The target is plasmid stabilization system protein ParE from an unclassified Imperialibacter, possibly a single domain of it.

Target sequence: MTFEVVIKPDAERDISESAIWYEKKVTGLGRDFLDALETMFLRLETRPLIYQPRYKLVRMAKLKRFPFCVHFTIEKEKIIVHAVLHTKKSPRIWLKRQK

Starting antibody Fv, with heavy (HC) and light (LC) chains each numbered sequentially: VH: QVQLQESGPGLVKPSETLSLTCTVSGGSISSSRYTWGWIRQPPGKGLEWIGSIYHGESTYYNPSLKSRVTISVDTSKNQFSLKMNSMTAADTAVYYCARLPHRGYGGVLSPPRPDDYYWGQGTLVTVSS VL: QSALTQPPSVSGAPGQRVAISCTGSSANIGGGIGVHWYQQLPRTAPKLLIYGFGDRPSGVPDRFSGSQSGTSASLVITGLQPEDEADYFCQSYDVYERSVVFGTGTKVTVL

In silico complex, binder last:
Amino acid sequence: MTFEVVIKPDAERDISESAIWYEKKVTGLGRDFLDALETMFLRLETRPLIYQPRYKLVRMAKLKRFPFCVHFTIEKEKIIVHAVLHTKKSPRIWLKRQK
Amino acid sequence: QVQLQESGPGLVKPSETLSLTCTVSGGSISSSRYTWGWIRQPPGKGLEWIGSIYHGESTYYNPSLKSRVTISVDTSKNQFSLKMNSMTAADTAVYYCARLPHRGYGGVLSPPRPDDYYWGQGTLVTVSS
Amino acid sequence: QSALTQPPSVSGAPGQRVAISCTGSSANIGGGIGVHWYQQLPRTAPKLLIYGFGDRPSGVPDRFSGSQSGTSASLVITGLQPEDEADYFCQSYDVYERSVVFGTGTKVTVL
Repeated sequence: MTFEVVIKPDAERDISESAIWYEKKVTGLGRDFLDALETMFLRLETRPLIYQPRYKLVRMAKLKRFPFCVHFTIEKEKIIVHAVLHTKKSPRIWLKRQK
Repeated sequence: QVQLQESGPGLVKPSETLSLTCTVSGGSISSSRYTWGWIRQPPGKGLEWIGSIYHGESTYYNPSLKSRVTISVDTSKNQFSLKMNSMTAADTAVYYCARLPHRGYGGVLSPPRPDDYYWGQGTLVTVSS
Repeated sequence: QSALTQPPSVSGAPGQRVAISCTGSSANIGGGIGVHWYQQLPRTAPKLLIYGFGDRPSGVPDRFSGSQSGTSASLVITGLQPEDEADYFCQSYDVYERSVVFGTGTKVTVL
């Protein structure tokens, strides 16, 4: 079964801000961050269930080379990405985004 | 292969509302890999992004036009539409609908292939009394 | 910023090199966001020429190249051909306004 990844607006902002931050640190590093995210999203399209729920059906997948987690839920055949946050940040940040 | 076709009136009177529809064939408007946008080009001038809709839900608008623009989707017809209020002569332009990769993250989240960036043929809308 | 700034026109003889600048701000190009370039022939829709960080779609000749530094981007055409006579637009993404931003456009004339 193949799932479709849907990126919510707040998660889009998370991705943009992090990629810009990394690109400012080292030319090309923002691109590397986006590549790591694409690899993760491809994995979620096929095997999302290996990431167990943490809170209110929210699952977390950590990127390899970067200290960031993808926070997502599964709704039918869709992977809803709510946030992409540094591993030190509380999940409560994105919970305020859900209404 | 995806195809986009604009439809709507070619002539609009000042102060009236423009309504355009883009019919998508050969692909799903609900795809998460793309955003679906409206762009306009006044004759002999540059391109201006009007707005986009992502996954039938999230809408994004040019801040200078936001107060008078609405973009919506009809997933059952695989169409998305533009409504622009209070038209003036300055709004005379060719209006394009387009499929764009989702955000401009260097194409990583939606890397281009032949035809991944696909524009409709455009439709001239003239605002005249 | 409502538009990225480009020169109105540039020109060159066949075989020459031309460069088109595209100037933005820290909210778009200067934030490390990639830059797309479109070629528009008369009375046609724009066609993607360069995307992201200088990548070329399949079928675009390698004489077209893109780069960016600071708040600016550049499209370079080497080996200029008569069929390159067209309008060229850059495009970026403004992360604070969450909006697509196009350049003002540059007409390339082949002498």

All structures and binding outcomes here are computed predictions, not measurements.

With HC S58D and LC G32P, predicted binding to the target stays about where it was. HC Ser58 only grazes the target's Pro9, whereas Asp packs against it and forms a salt bridge with Lys8. LC Pro32 lies against the target's helical Ala19, Ile20, Glu23, Gly30, Arg31 and Leu34, where Gly merely brushed Glu23. HC Tyr105 loses its contact with target Ile15, which may offset these gains. The starting antibody remains the parent sequence.

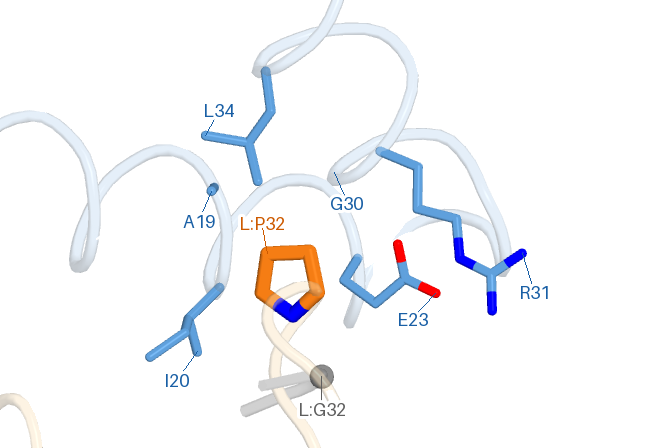
LC G32P near target Ala19, Ile20, Glu23 and Leu34, with the old side chain in gray, the new one in orange and target residues in blue. In every panel, a dashed line is a polar contact in that particular model; the discussion ignores those that don't recur across predictions.

The interaction made by the HC H55N, LC G32P variant is predicted to gain strength over the parent sequence. HC Asn55 keeps the histidine's packing on target Val6 but gives up its contacts with Lys78. LC Pro32 again covers target Ala19, Glu23, Gly30 and Leu34, and LC Tyr96 gains a hydrogen bond to Lys24. Proline plausibly offers a rigid, nonpolar surface to the helices, although it has not been tested alone. Both mutations are carried forward.

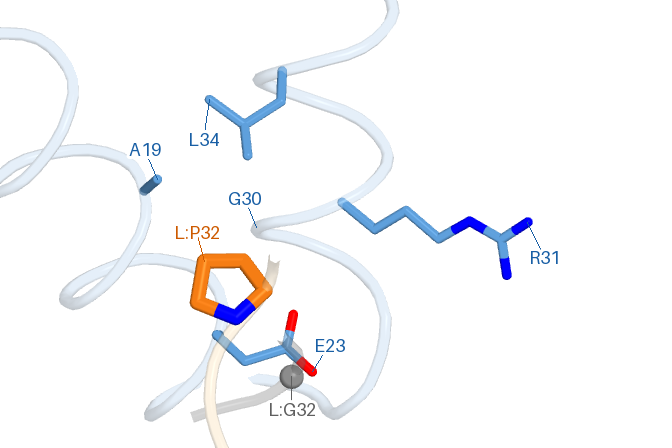
LC G32P beside target Ala19, Glu23, Gly30 and Leu34, with the old binder overlaid on the new pose.

With HC N55Q and HC Y60F, the binder is expected to bind far less avidly. No reliable pose emerges, so only the former contacts can guide us. Gln lengthens a side chain that rested on target Val6, and Phe lacks the hydroxyl with which HC Tyr60 bonded to target Glu12. Either could be responsible, and neither is kept.

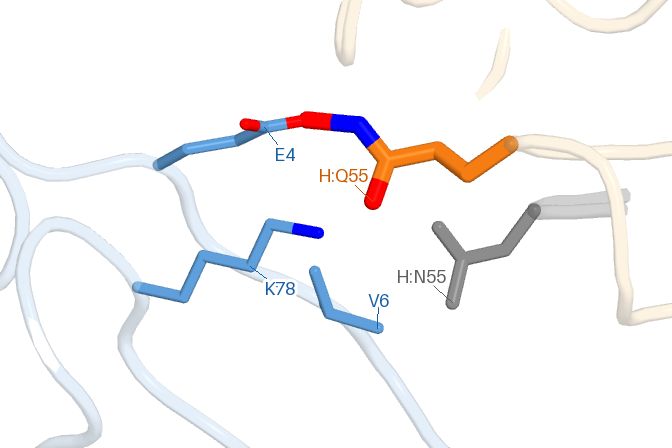
HC N55Q with target Glu4, Val6 and Lys78.

Given HC R33P, HC N55D and LC I33M, the modelled grip on the target is much worse, and again the placement is uncertain. Proline removes the salt bridge from HC Arg33 to target Glu45, while Asp puts a charge where HC Asn55 packed on Val6. LC Ile33 had only a marginal contact with target Leu34. The parent sequence stands.

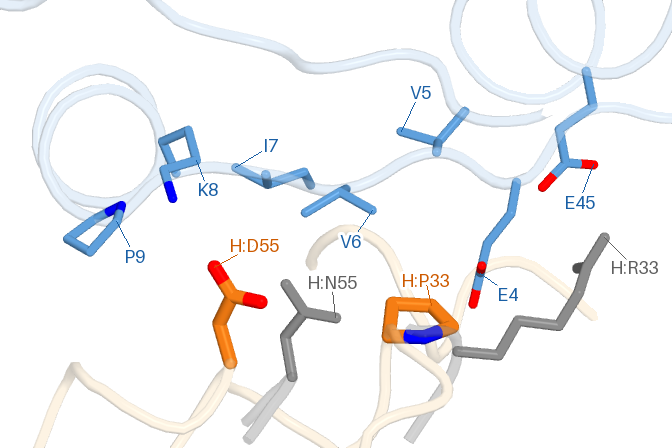
HC N55D and HC R33P with target Glu4 through Pro9 and Glu45.

For HC Y54N with LC G31E, predicted affinity is sharply down. HC Tyr54 hydrogen-bonded to the backbone of the target's strand residue Ile7, which the shorter Asn may not reach. LC Gly31 lay near target Glu23, so a glutamate there could be repelled. Without a dependable pose these remain conjectures, and the design is dropped.

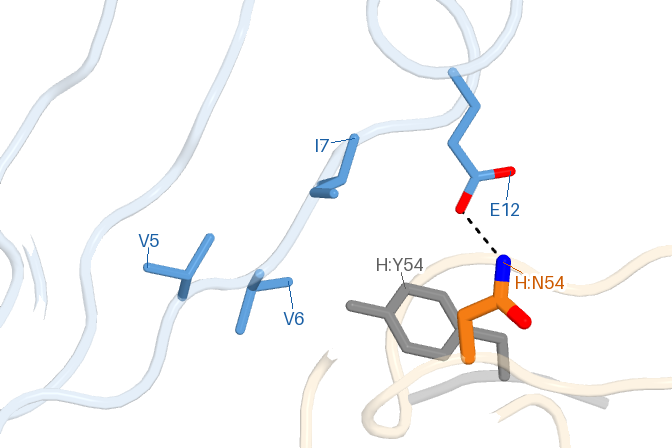
HC Y54N with target Val5, Val6, Ile7 and Glu12.

The variant carrying HC Y60N, HC Y105L and LC P32G shows a large computed loss in affinity, with no trustworthy pose. It alters three contacts at once: HC Tyr60 bonding to target Glu12, HC Tyr105 packing on Ile15 and Leu34, and LC Pro32 lying on the helices. The loss cannot be assigned to any one mutation, and the parent sequence is unchanged.

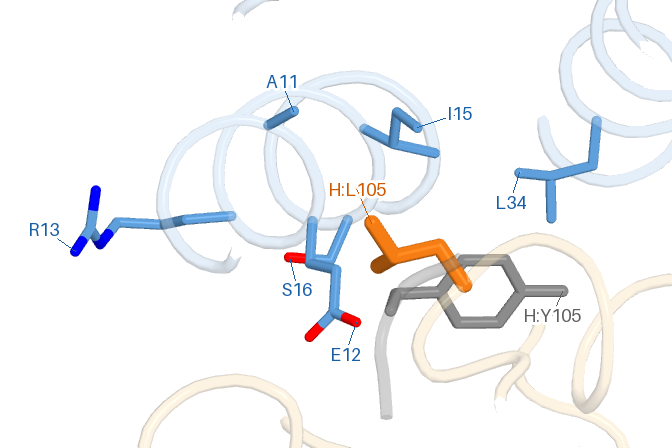
HC Y105L with target Glu12, Ile15, Ser16 and Leu34.

When it comes to HC S58D, HC S110F and LC R98Q, predicted binding gets better. HC Asp58 again pairs with target Lys8 and packs on Pro9. HC Ser110 hardly reached target Glu38, but the larger Phe lies against both Glu38 and Phe41. LC Arg98 placed a positive charge near target Arg13, whereas neutral Gln hydrogen-bonds to that arginine and to the Pro9 backbone. Better charge matching and added nonpolar contact probably outweigh some contacts lost by HC Tyr105 and LC Tyr96. All three mutations enter the parent sequence.

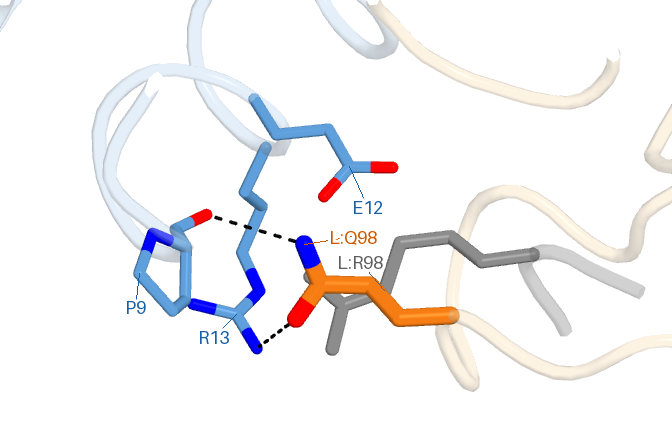
LC R98Q with target Pro9, Glu12 and Arg13.

The interaction made by the HC Y54F, HC D58V variant loses a great deal of predicted strength. Phe cannot make the tyrosine's hydrogen bond to the target's Ile7 backbone, and Val cannot form a salt bridge with Lys8. Neither holds a steady contact, the pose shifts, and HC Ser32 lets go of target Glu4. These polar links appear to help position the antibody along the strand, and the parent sequence retains them.

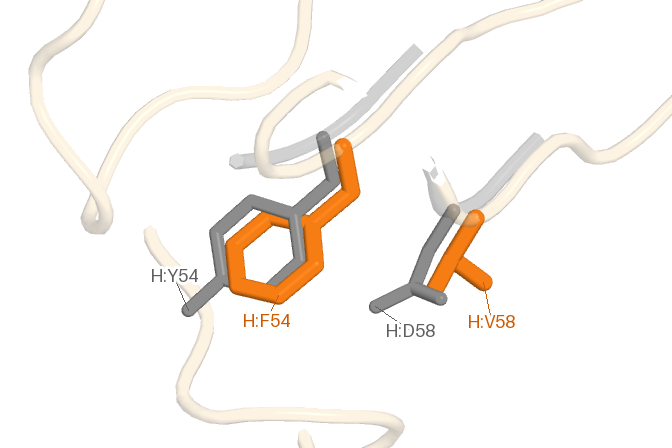
HC Y54F and HC D58V, with the old binder overlaid on the new pose and no target residue close enough to draw.

With HC Y54D and HC P111Y, the binder is predicted to bind much less avidly. HC Asp54 just skims target Ile7, losing both the backbone hydrogen bond and the packing on Val6, and HC Glu57 loses its salt bridge to Lys8. Position HC 111 stays peripheral with either side chain. New contacts from HC Asn55 and Arg103 apparently do not compensate, and the design is set aside.

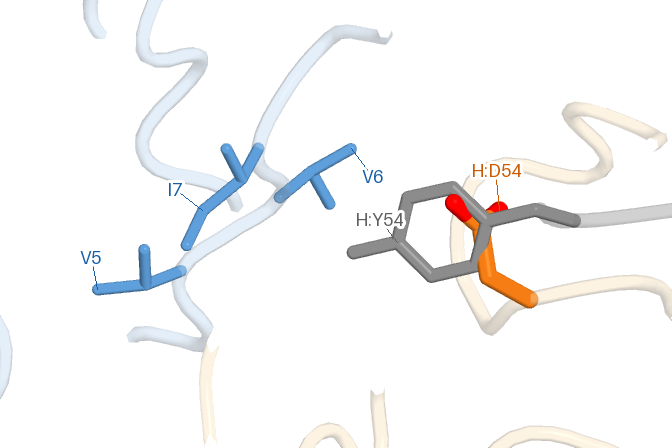
HC Y54D with target Val5, Val6 and Ile7.

With HC Y105L and HC P111R, the binder grips the target better in the model. HC Tyr105 packed on target Ser16, whereas Leu packs on Glu12. HC Arg111 makes only glancing contact with target Arg31 and Glu38, little more than proline did. These contacts do not readily explain the gain. Y105L also appeared in an earlier, much weaker design, a reminder that a mutation is judged together with its companions. This design becomes the parent sequence.

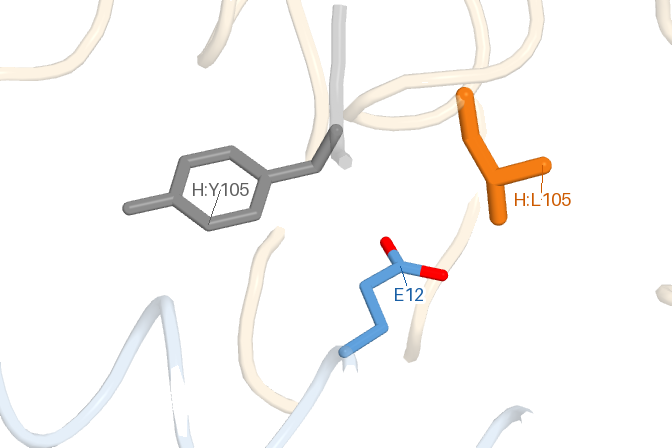
HC Y105L beside target Glu12, with the old binder overlaid on the new pose.

For HC T35S with LC G34P, predicted affinity is down. Neither position makes steady contact with the target before or after, so the effect is probably indirect. LC Pro32 loses its packing on target Ala19 and Ile20, perhaps because a second proline reshapes its loop. Although HC Phe110 and LC Gln98 gain contacts, the mutations are not kept.

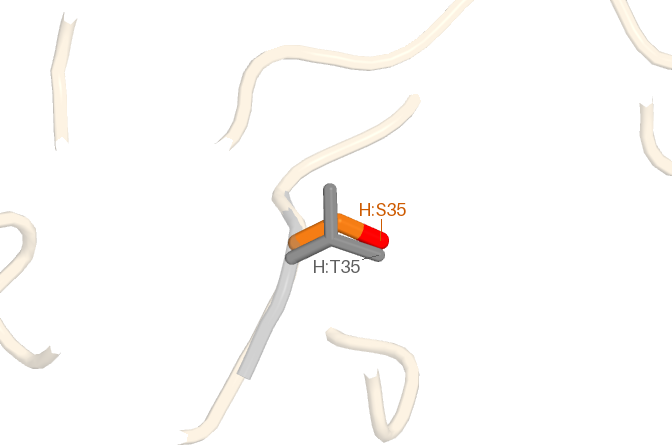
HC T35S, with no target residue close enough to draw.

The HC S32N, LC Y96R variant shows a computed loss in affinity. HC Asn32 bonds to the backbone of target Glu4 and Val5 and packs on Glu4 and Val6, but lacks serine's bond to the Glu4 side chain. LC Arg96 preserves the tyrosine's main-chain hydrogen bond to target Arg13 while bringing a positive charge near Lys24. Both changes may cost something, and the parent sequence stays.

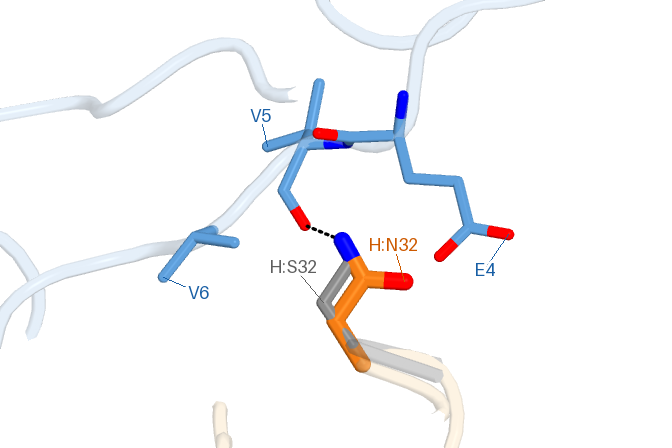
HC S32N with target Glu4, Val5 and Val6.

Turning to HC Y60D and HC R111K, predicted binding gets worse. HC Tyr60, which in this parent sequence packs on target Pro9, gives way to a negative charge close to Glu12. HC Lys111 packs on target Glu38, and HC Arg103 gains a salt bridge to Glu12. Lost ring packing and charge repulsion seem the likelier influences, and neither mutation is adopted.

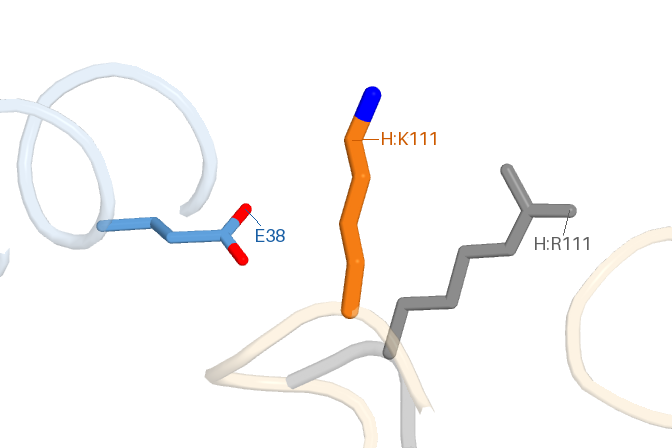
HC R111K beside target Glu38.

The interaction made by the variant with HC Y54F, HC L109F and LC P32G is modelled as far weaker. HC Phe54 still packs on target Val6 but cannot bond to the Ile7 backbone. HC Phe109 packs on target Glu12 and Ser16, abandoning the leucine's main-chain bond to Arg31. LC Gly32 gives up the packing on target Ala19, Ile20 and Glu23. Hold thus seems to loosen on strand and helices together, and the design is discarded.

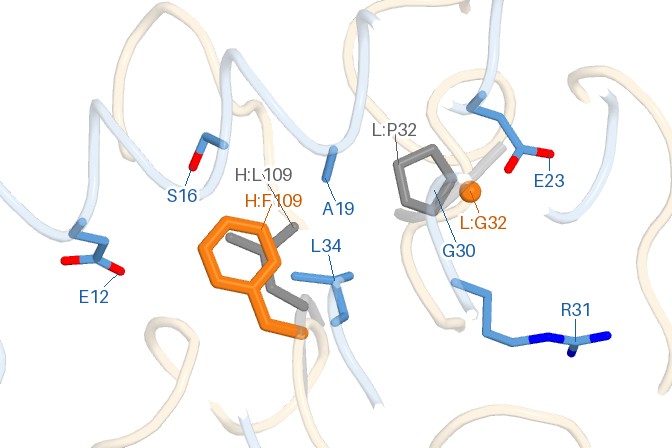
HC L109F and LC P32G with target Glu12, Ser16, Ala19, Glu23 and Arg31.

With HC N55R, HC Y60G and LC G31L, the binder is expected to bind far less avidly. In this parent sequence HC Asn55 packs on target Val6 and hydrogen-bonds to Lys78. Arg instead pairs with Glu4 and sets its charge near Lys78. HC Gly60 loses target Pro9, while LC Leu31 gains Ile20. The pose shifts and HC Ser32 loses bonds to the strand, suggesting that the new contacts come at the expense of established ones. The parent sequence is retained.

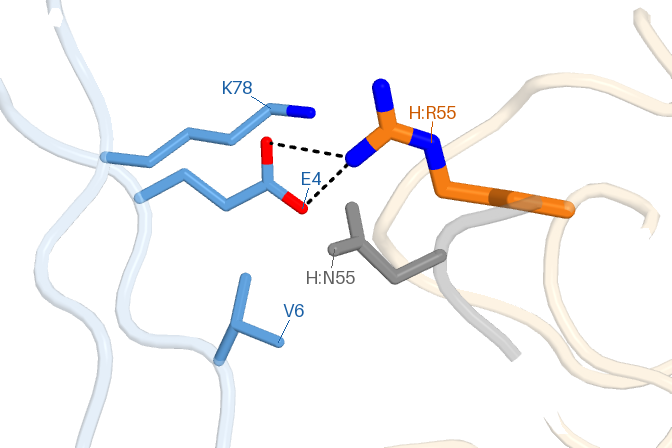
HC N55R with target Glu4, Val6 and Lys78.

With HC N55H and HC D58S, both restoring starting residues, the predicted grip is much worse. HC His55 contacts target Val6 and Lys78 much as Asn does, but HC Ser58 loses the Lys8 salt bridge and scarcely meets Pro9. LC Tyr96 also loses its bond to target Arg13. The salt bridge is a plausible cause, though S58D brought no net gain when first paired with LC G32P. The reversions are not kept.

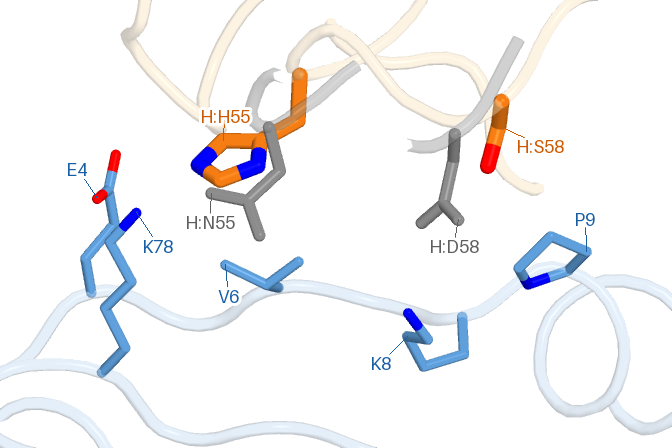
HC N55H and HC D58S with target Val6, Lys8, Pro9 and Lys78.

The best design overall combines HC H55N, S58D, Y105L, S110F and P111R with LC G32P and R98Q. It is predicted to bind far better than the starting antibody, with moderate confidence in the modelled interface.

Its sequence is: VH: QVQLQESGPGLVKPSETLSLTCTVSGGSISSSRYTWGWIRQPPGKGLEWIGSIYNGEDTYYNPSLKSRVTISVDTSKNQFSLKMNSMTAADTAVYYCARLPHRGLGGVLFRPRPDDYYWGQGTLVTVSS VL: QSALTQPPSVSGAPGQRVAISCTGSSANIGGPIGVHWYQQLPRTAPKLLIYGFGDRPSGVPDRFSGSQSGTSASLVITGLQPEDEADYFCQSYDVYEQSVVFGTGTKVTVL

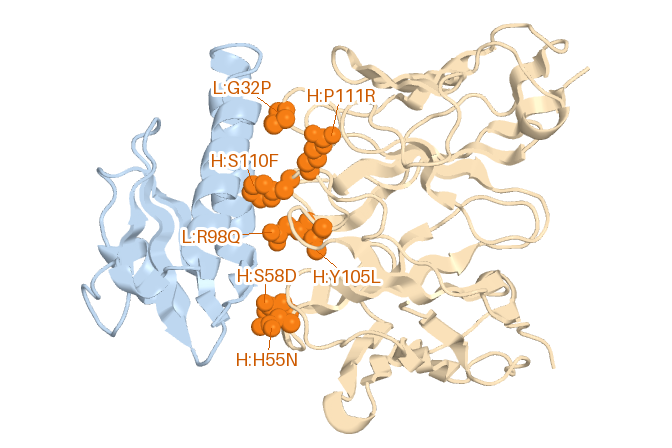
The whole final complex, with the target in pale blue, the binder in pale orange and side chains that differ from the start as orange spheres.

The predictions favor a binder that meets the target's strand from Glu4 to Lys8 with well-placed polar groups. These are a small hydroxyl at HC 32 for Glu4 and Val5, tyrosine at HC 54 for Val6 and the Ile7 backbone, a compact amide at HC 55 for Val6 and Lys78, and acids at HC 57 and 58 for Lys8. Around target Pro9, Glu12 and Arg13, they favor tyrosines at HC 60 and LC 93, leucine at HC 105 and neutral glutamine at LC 98. The remaining helical surface suits nonpolar packing, with LC Pro32 on target Ala19, Ile20 and Glu23, and HC Phe110 on Leu37, Glu38 and Phe41.

They disfavor replacing HC Tyr54 or Tyr60, returning LC 32 to glycine, and placing like charges near target Glu12, Arg13, Lys24 or Lys78. Because every design changes more than one residue, these preferences rest on combinations of mutations.